The target is UDP-N-acetylmuramoyl-L-alanyl-D-glutamate--2,6-diaminopimelate ligase from a bioreactor metagenome, possibly just one domain of it. The site combines helical surface with neighbouring loops, and the binder is an antibody Fv.

Target sequence: MLKAKPMVVIDGAHNIDGIKSLKNSISTYFKYNKFILIMGILSDKQVDDMVKVITPEASNIITVTPPSYRAENSSGLVEIIKKYNPNCEAIENYKEAYGKALSYANENDLILICGSLYMVGEMRKVVRNQ

Starting design: VH: EVQLQESGPSLVKPSQTLSLTCSVTGDSVTDVVWSWIRKFPGNKLEYMGYITPKGKTQYHPSLKSRISITRDTSKNQYYLQLNSVTTEDTATYYCARAVIDYWGQGTSVTVSS VL: DIVLTQSPATLSVTPGDSVSLSCRASQSVNKQVHWYQQKSHESPRLLIKYATKRASGIPSRFSGSGSGTDFTLSINSVETEDFGMYFCQQTYTALITFGGGTKLEIK

The target presents K52, E79, K82, K83 and Y84 on helices, and P56, E57, N85, P86 and N87 on loops. Binder residues carry H: or L: for the heavy or light chain, and target residues have no prefix. Numbering runs sequentially along each chain, not by an antibody scheme. All structures and binding changes here are computed, not measured in the lab. Each candidate is built on and compared with the current lead, initially the starting design.

H:V33 makes a backbone hydrogen bond with K83 and rests against K83, Y84 and P86, while L:Q32 hydrogen-bonds to K82. Would H:V33E + L:Q32Y be worth keeping?

No, predicted binding declines sharply. The candidate cannot be placed reliably, so its contacts are unknown. A charge in a nonpolar spot or a bulky ring beside K82 could be responsible.

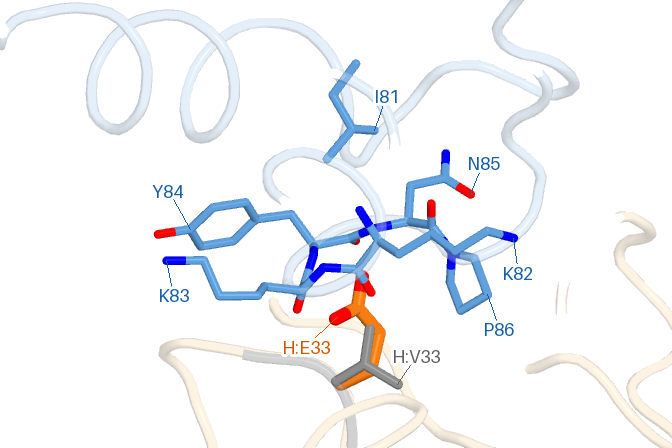
H:V33E is overlaid on the earlier pose near K83, Y84 and P86, with the old side chain gray, the new one orange and target residues blue. Here and below, any dashes link polar atoms that lie close in one sampled model; some don't hold up in repeat predictions, and the text doesn't count them.

L:K53 forms a salt bridge with E79, and L:Y92 grazes C88 and E89. Is binding impaired by L:K53D + L:Y92G?

Yes, it is predicted to be impaired. The binding geometry is uncertain, but aspartate may repel E79, or glycine may loosen its loop.

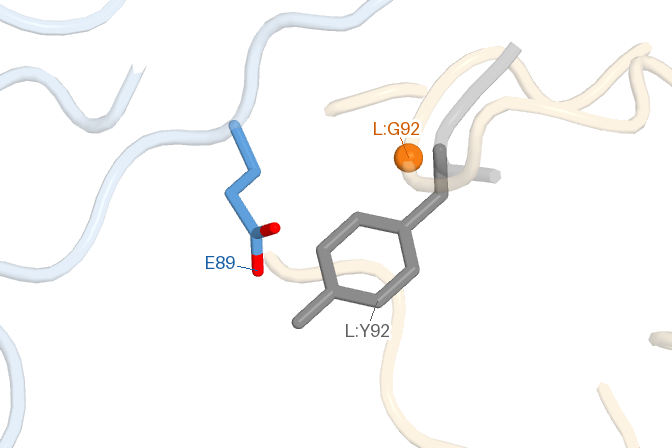
L:Y92G is shown beside E89.

L:Q32 hydrogen-bonds to K82. How would you characterise the impact of L:Q32E on the bound state?

The modelled bound state is stabilised, and this candidate becomes the current lead. The hydrogen bond turns into a salt bridge. Glutamate keeps glutamine's reach while complementing the lysine's charge, which apparently outweighs H:V99 losing contact with K82.

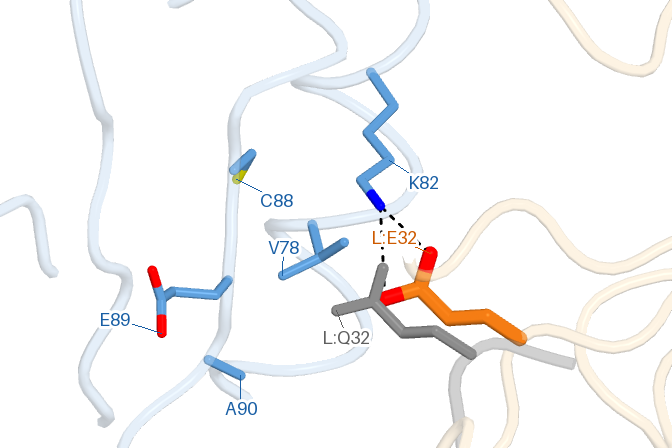
L:Q32E is shown with V78, K82 and C88.

H:K54 lies against E57 in a salt bridge, and L:E32 pairs with K82. Would H:K54Y + L:E32D give a stronger or weaker binder?

Weaker, by prediction. H:Y54 hydrogen-bonds to K23 and contacts K23, P56 and E57, L:D32 keeps the K82 bridge, and H:V99 gains contact with P86. Losing the charge near E57 or shortening the acid may cost more than these additions return.

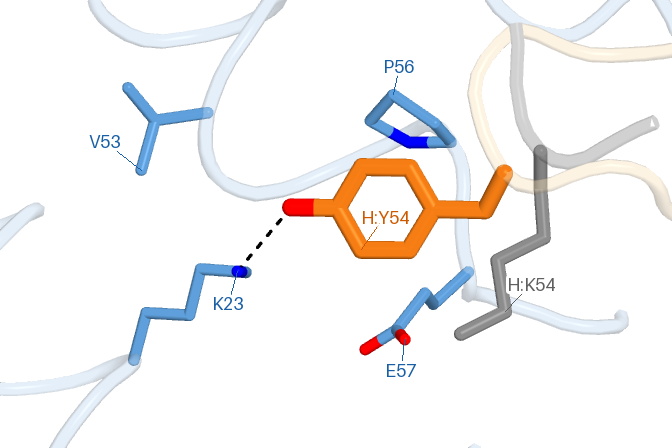
H:K54Y is shown with K23, P56 and E57.

H:D31 forms a salt bridge with K52, and H:P53 sits against P56 and Y84. If H:D31N + H:P53I were adopted, would it be worth keeping?

Yes, predicted binding improves, and both mutations enter the current lead. H:I53 contacts K52 as well as P56 and Y84, while H:N31 only brushes K52 and Y84. H:V99 gains P86, but H:V32 loses Y84 and H:K54 its E57 bridge. Broader nonpolar packing may compensate for the lost salt bridges, though neither mutation is tested alone.

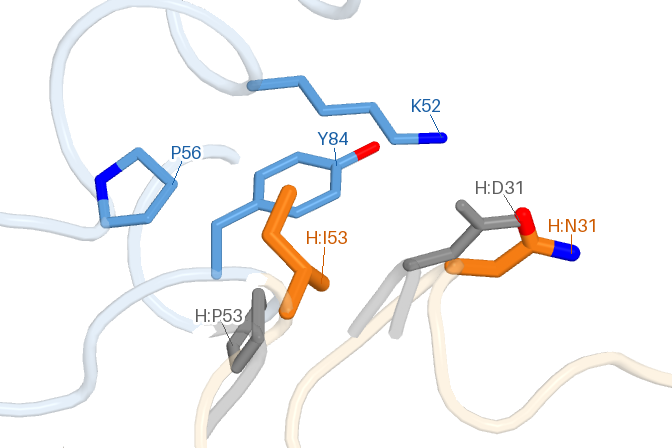
H:D31N + H:P53I is shown with K52, P56 and Y84.

H:K56 scarcely reaches P56 and E57, while L:E32 bridges to K82. Does H:K56R + L:E32Q impair binding?

Yes, computed binding suffers. H:R56 leans on E57, L:Q32 returns to a plain hydrogen bond, and H:V33 loses Y84. The reversion is the likelier cause, since the opposite mutation helps on its own.

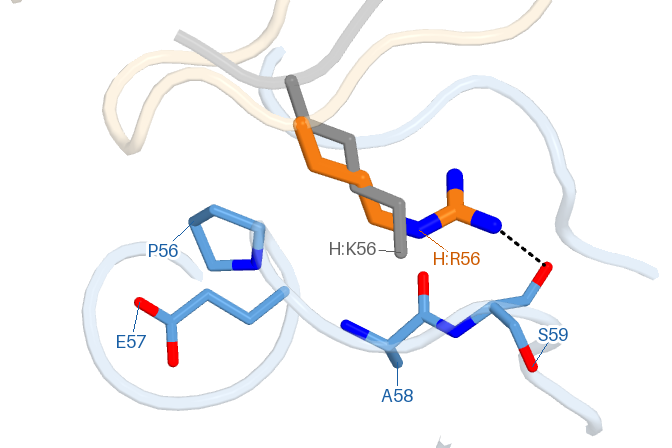
H:K56R is shown near P56 and E57.

H:V33 bonds to the K83 backbone and contacts K83, Y84 and P86, while H:I53 covers K52, P56 and Y84. What does H:V33L + H:I53V do to the bound state?

The modelled bound state is essentially unaltered, so the current lead stays. H:L33 adds N85, whereas H:V53 retains only P56. Elsewhere, hydrogen bonds to K52 and N87 and a contact with E57 appear, and H:V99 loses P86. Gains and losses plausibly cancel.

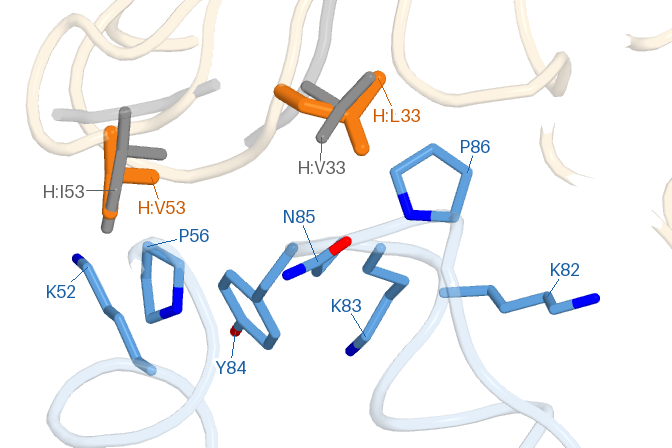
H:V33L + H:I53V is shown with K52, P56, K83, Y84, N85 and P86.

L:K53 pairs with E79, and L:A94 rests on N87. Would you call the result of L:K53F + L:A94G a stronger or weaker binder?

Neither; predicted binding is comparable, and the pair is not kept. L:F53 and L:Y50 meet S75, while L:G94 hardly reaches P86 and N87. The heavy chain gains contacts with N85 and E57, though H:V33 loses Y84. This E79 bridge seems replaceable, at least when other contacts form.

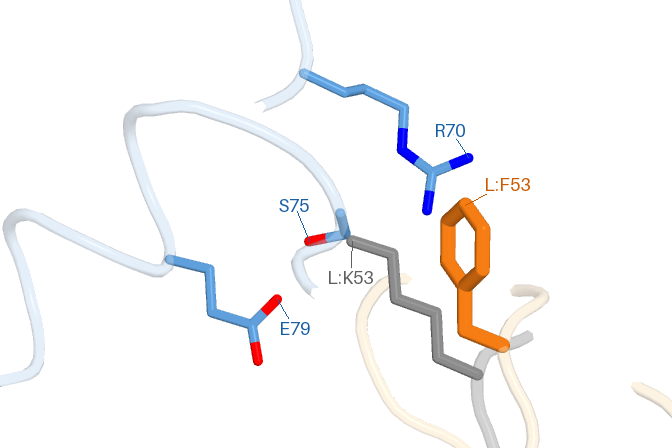
L:K53F is shown with R70, S75 and E79.

H:Y50, in the second heavy-chain binding loop, lies against P86. Would H:Y50D be worth keeping for binding purposes?

No, predicted binding falls steeply. Aspartate makes only marginal contact with P86, and H:V33 and H:V99 lose their hold on that proline too. An aromatic face suits a proline ring, so a short, charged replacement probably undoes a shared nonpolar patch.

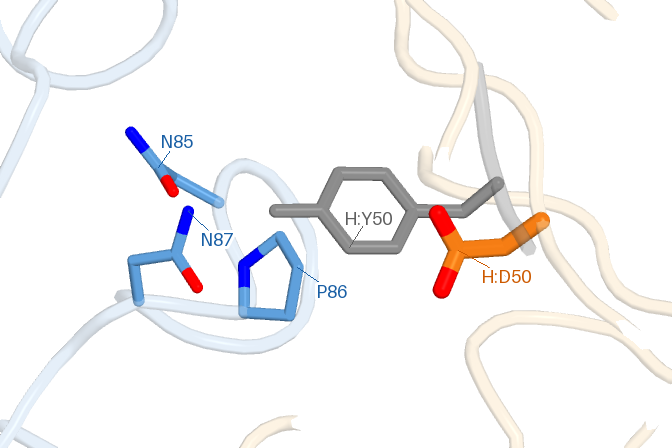
H:Y50D is shown with N85, P86 and N87.

H:N31 skims K52 and Y84, and L:E32 bridges to K82. Is binding impaired by H:N31R + L:E32D?

No, it is predicted to be roughly preserved, and the current lead stands. H:R31 sits near the like charge of K83, while L:D32 keeps the bridge. The light chain adds hydrogen bonds to A90 and K82 and packing on V78, perhaps offsetting any repulsion. Aspartate looks tolerable here, which casts suspicion on H:K54Y in the earlier pairing.

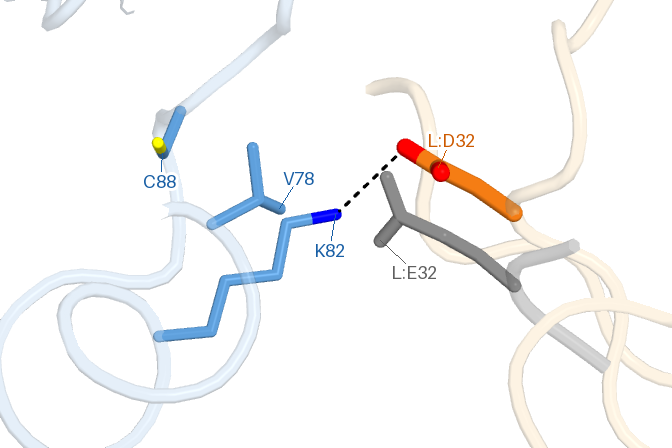
L:E32D is shown with V78, K82 and C88.

H:T52 has only slight contact with Y84, as does H:K56 with P56 and E57. How does H:T52N + H:K56L affect the bound state?

The computed bound state is stabilised, and both mutations join the current lead. H:N52 hydrogen-bonds to the P56 backbone, H:L56 settles against E57, and H:Y50 gains a hydrogen bond to N87. Engaging two nearly idle positions probably helps, but the credit cannot be divided.

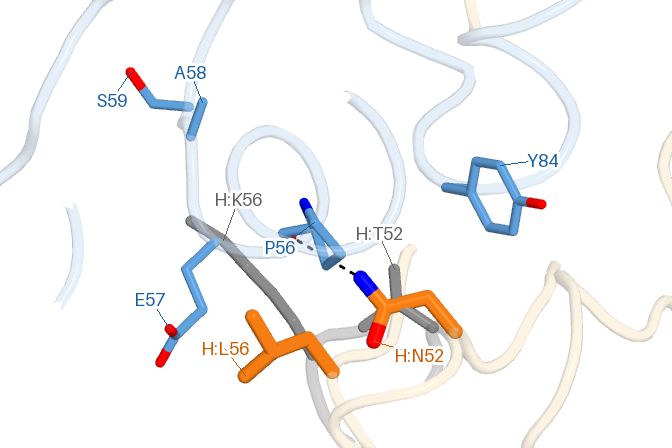
H:T52N + H:K56L is shown with P56, E57 and Y84.

H:N31 grazes K52 and Y84, while H:Y50 contacts P86 and hydrogen-bonds to N87. Would H:N31Y + H:Y50D make a stronger or weaker binder?

A weaker one is expected. H:Y31 remains peripheral, and H:D50 gives up the N87 bond and most contact with P86. Since H:Y50D is harmful alone, it likely drives this decline too.

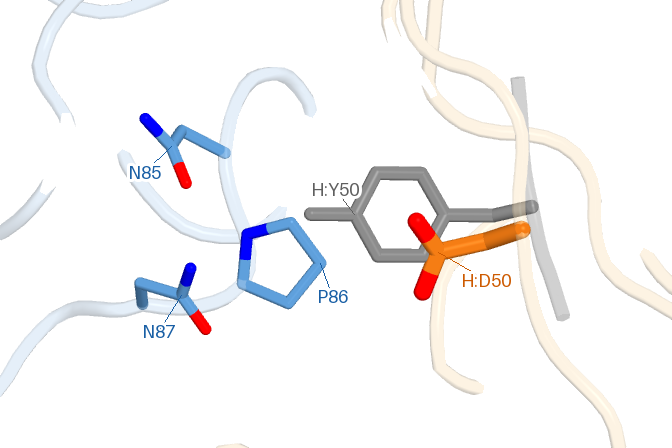
H:Y50D is shown beside N85, P86 and N87.

H:N31 still only brushes K52 and Y84. If H:N31E were adopted, would it be worth keeping?

Not especially; predicted binding barely changes, and asparagine stays. H:E31 does form a salt bridge with K52. At the rim of the interface, that pairing may only just repay the cost of displacing water and ordering flexible side chains.

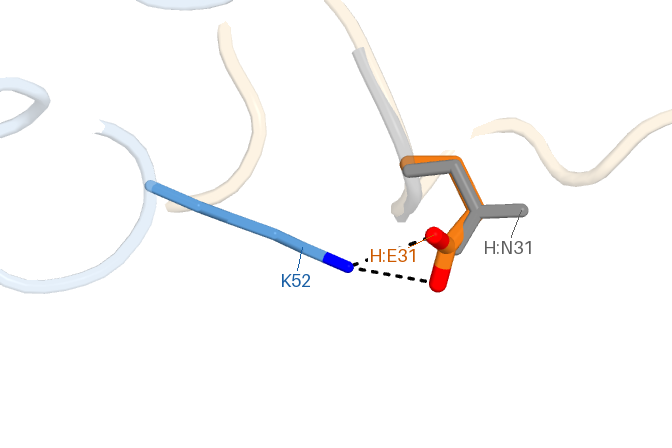
H:N31E is shown with K52.

H:N52 hydrogen-bonds to the P56 backbone, and L:A94 fits against P86 and N87. Is binding impaired by H:N52V + L:A94Y?

Yes, the prediction is that it is. H:V52 touches P56, but its side chain cannot hydrogen-bond, and L:Y94 retains only N87. H:Y50 and H:Q58 lose their bonds to N87, and H:I53 loses Y84. The missing amide, crowding by tyrosine, or both could explain it.

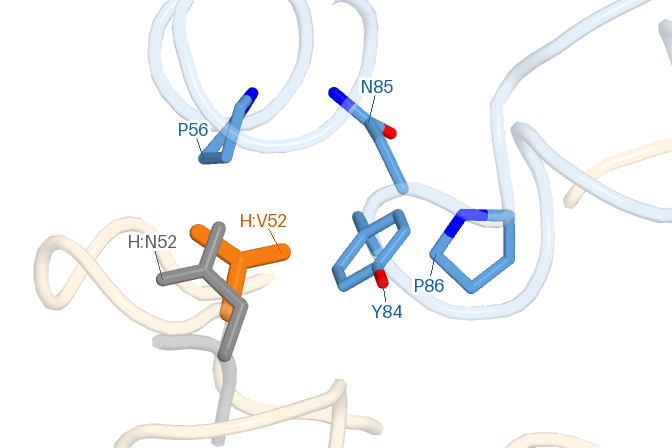
H:N52V is shown with P56, Y84 and P86.

H:V33 bonds to the K83 backbone and contacts K83 and Y84, while L:Y50 lies against E79. How would you characterise the impact of H:V33F + L:Y50P on the bound state?

The modelled bound state is destabilised. H:F33 keeps valine's contacts and adds P86, and L:Y92 gains a backbone bond to K82. However, L:P50 scarcely meets E79, L:K49 loses its E79 bridge, and H:K54 loses P56. Proline may distort its loop, or phenylalanine may be too bulky.

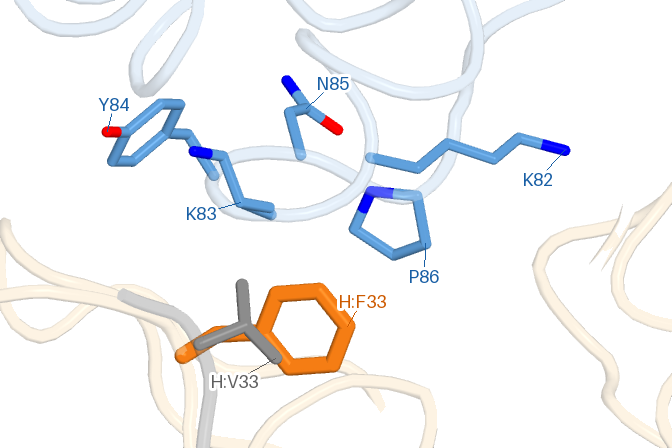
H:V33F is shown with K83, Y84 and P86.

The best design carries H:D31N + H:T52N + H:P53I + H:K56L + L:Q32E. Its interface is modelled with confidence, and its predicted binding is far better than at the start.

Final design: VH: EVQLQESGPSLVKPSQTLSLTCSVTGDSVTNVVWSWIRKFPGNKLEYMGYINIKGLTQYHPSLKSRISITRDTSKNQYYLQLNSVTTEDTATYYCARAVIDYWGQGTSVTVSS VL: DIVLTQSPATLSVTPGDSVSLSCRASQSVNKEVHWYQQKSHESPRLLIKYATKRASGIPSRFSGSGSGTDFTLSINSVETEDFGMYFCQQTYTALITFGGGTKLEIK

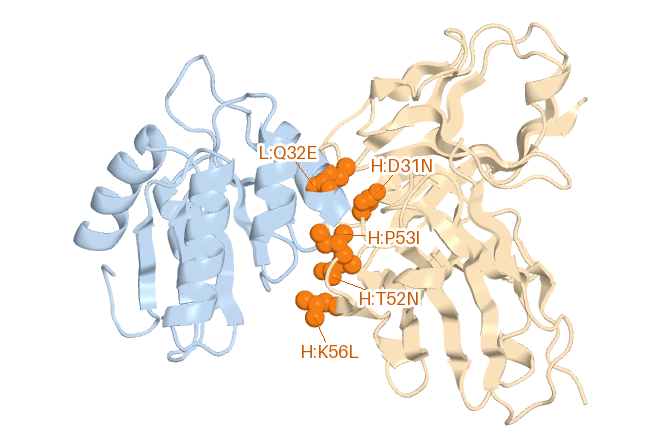
The final complex is shown with the target pale blue, the binder pale orange and the mutated side chains as orange spheres.

Against this target, the predictions most clearly favor an acid at L:32, with glutamate best supported, to pair with K82, and tyrosine at H:50 to meet P86 and N87. Single mutations back both choices. Paired mutations suggest an amide at H:52 for the P56 backbone, isoleucine at H:53 across K52, P56 and Y84, and leucine at H:56 against E57.

The favored interface also retains a modest aliphatic residue at H:33 beside K83 and Y84, lysine at H:54 by P56 and E57, H:Q58 bonded to N87, and a small residue at L:94. L:K49, L:Y50 and L:K53 surround E79, although L:53 seems to allow some variation, as does H:31.

The predictions argue most directly against aspartate at H:50. More tentatively, they disfavor acids at H:33 or L:53, aromatic rings at H:33, H:54 or L:94, valine at H:52 and proline at L:50. An extra contact or salt bridge does not by itself ensure better predicted binding.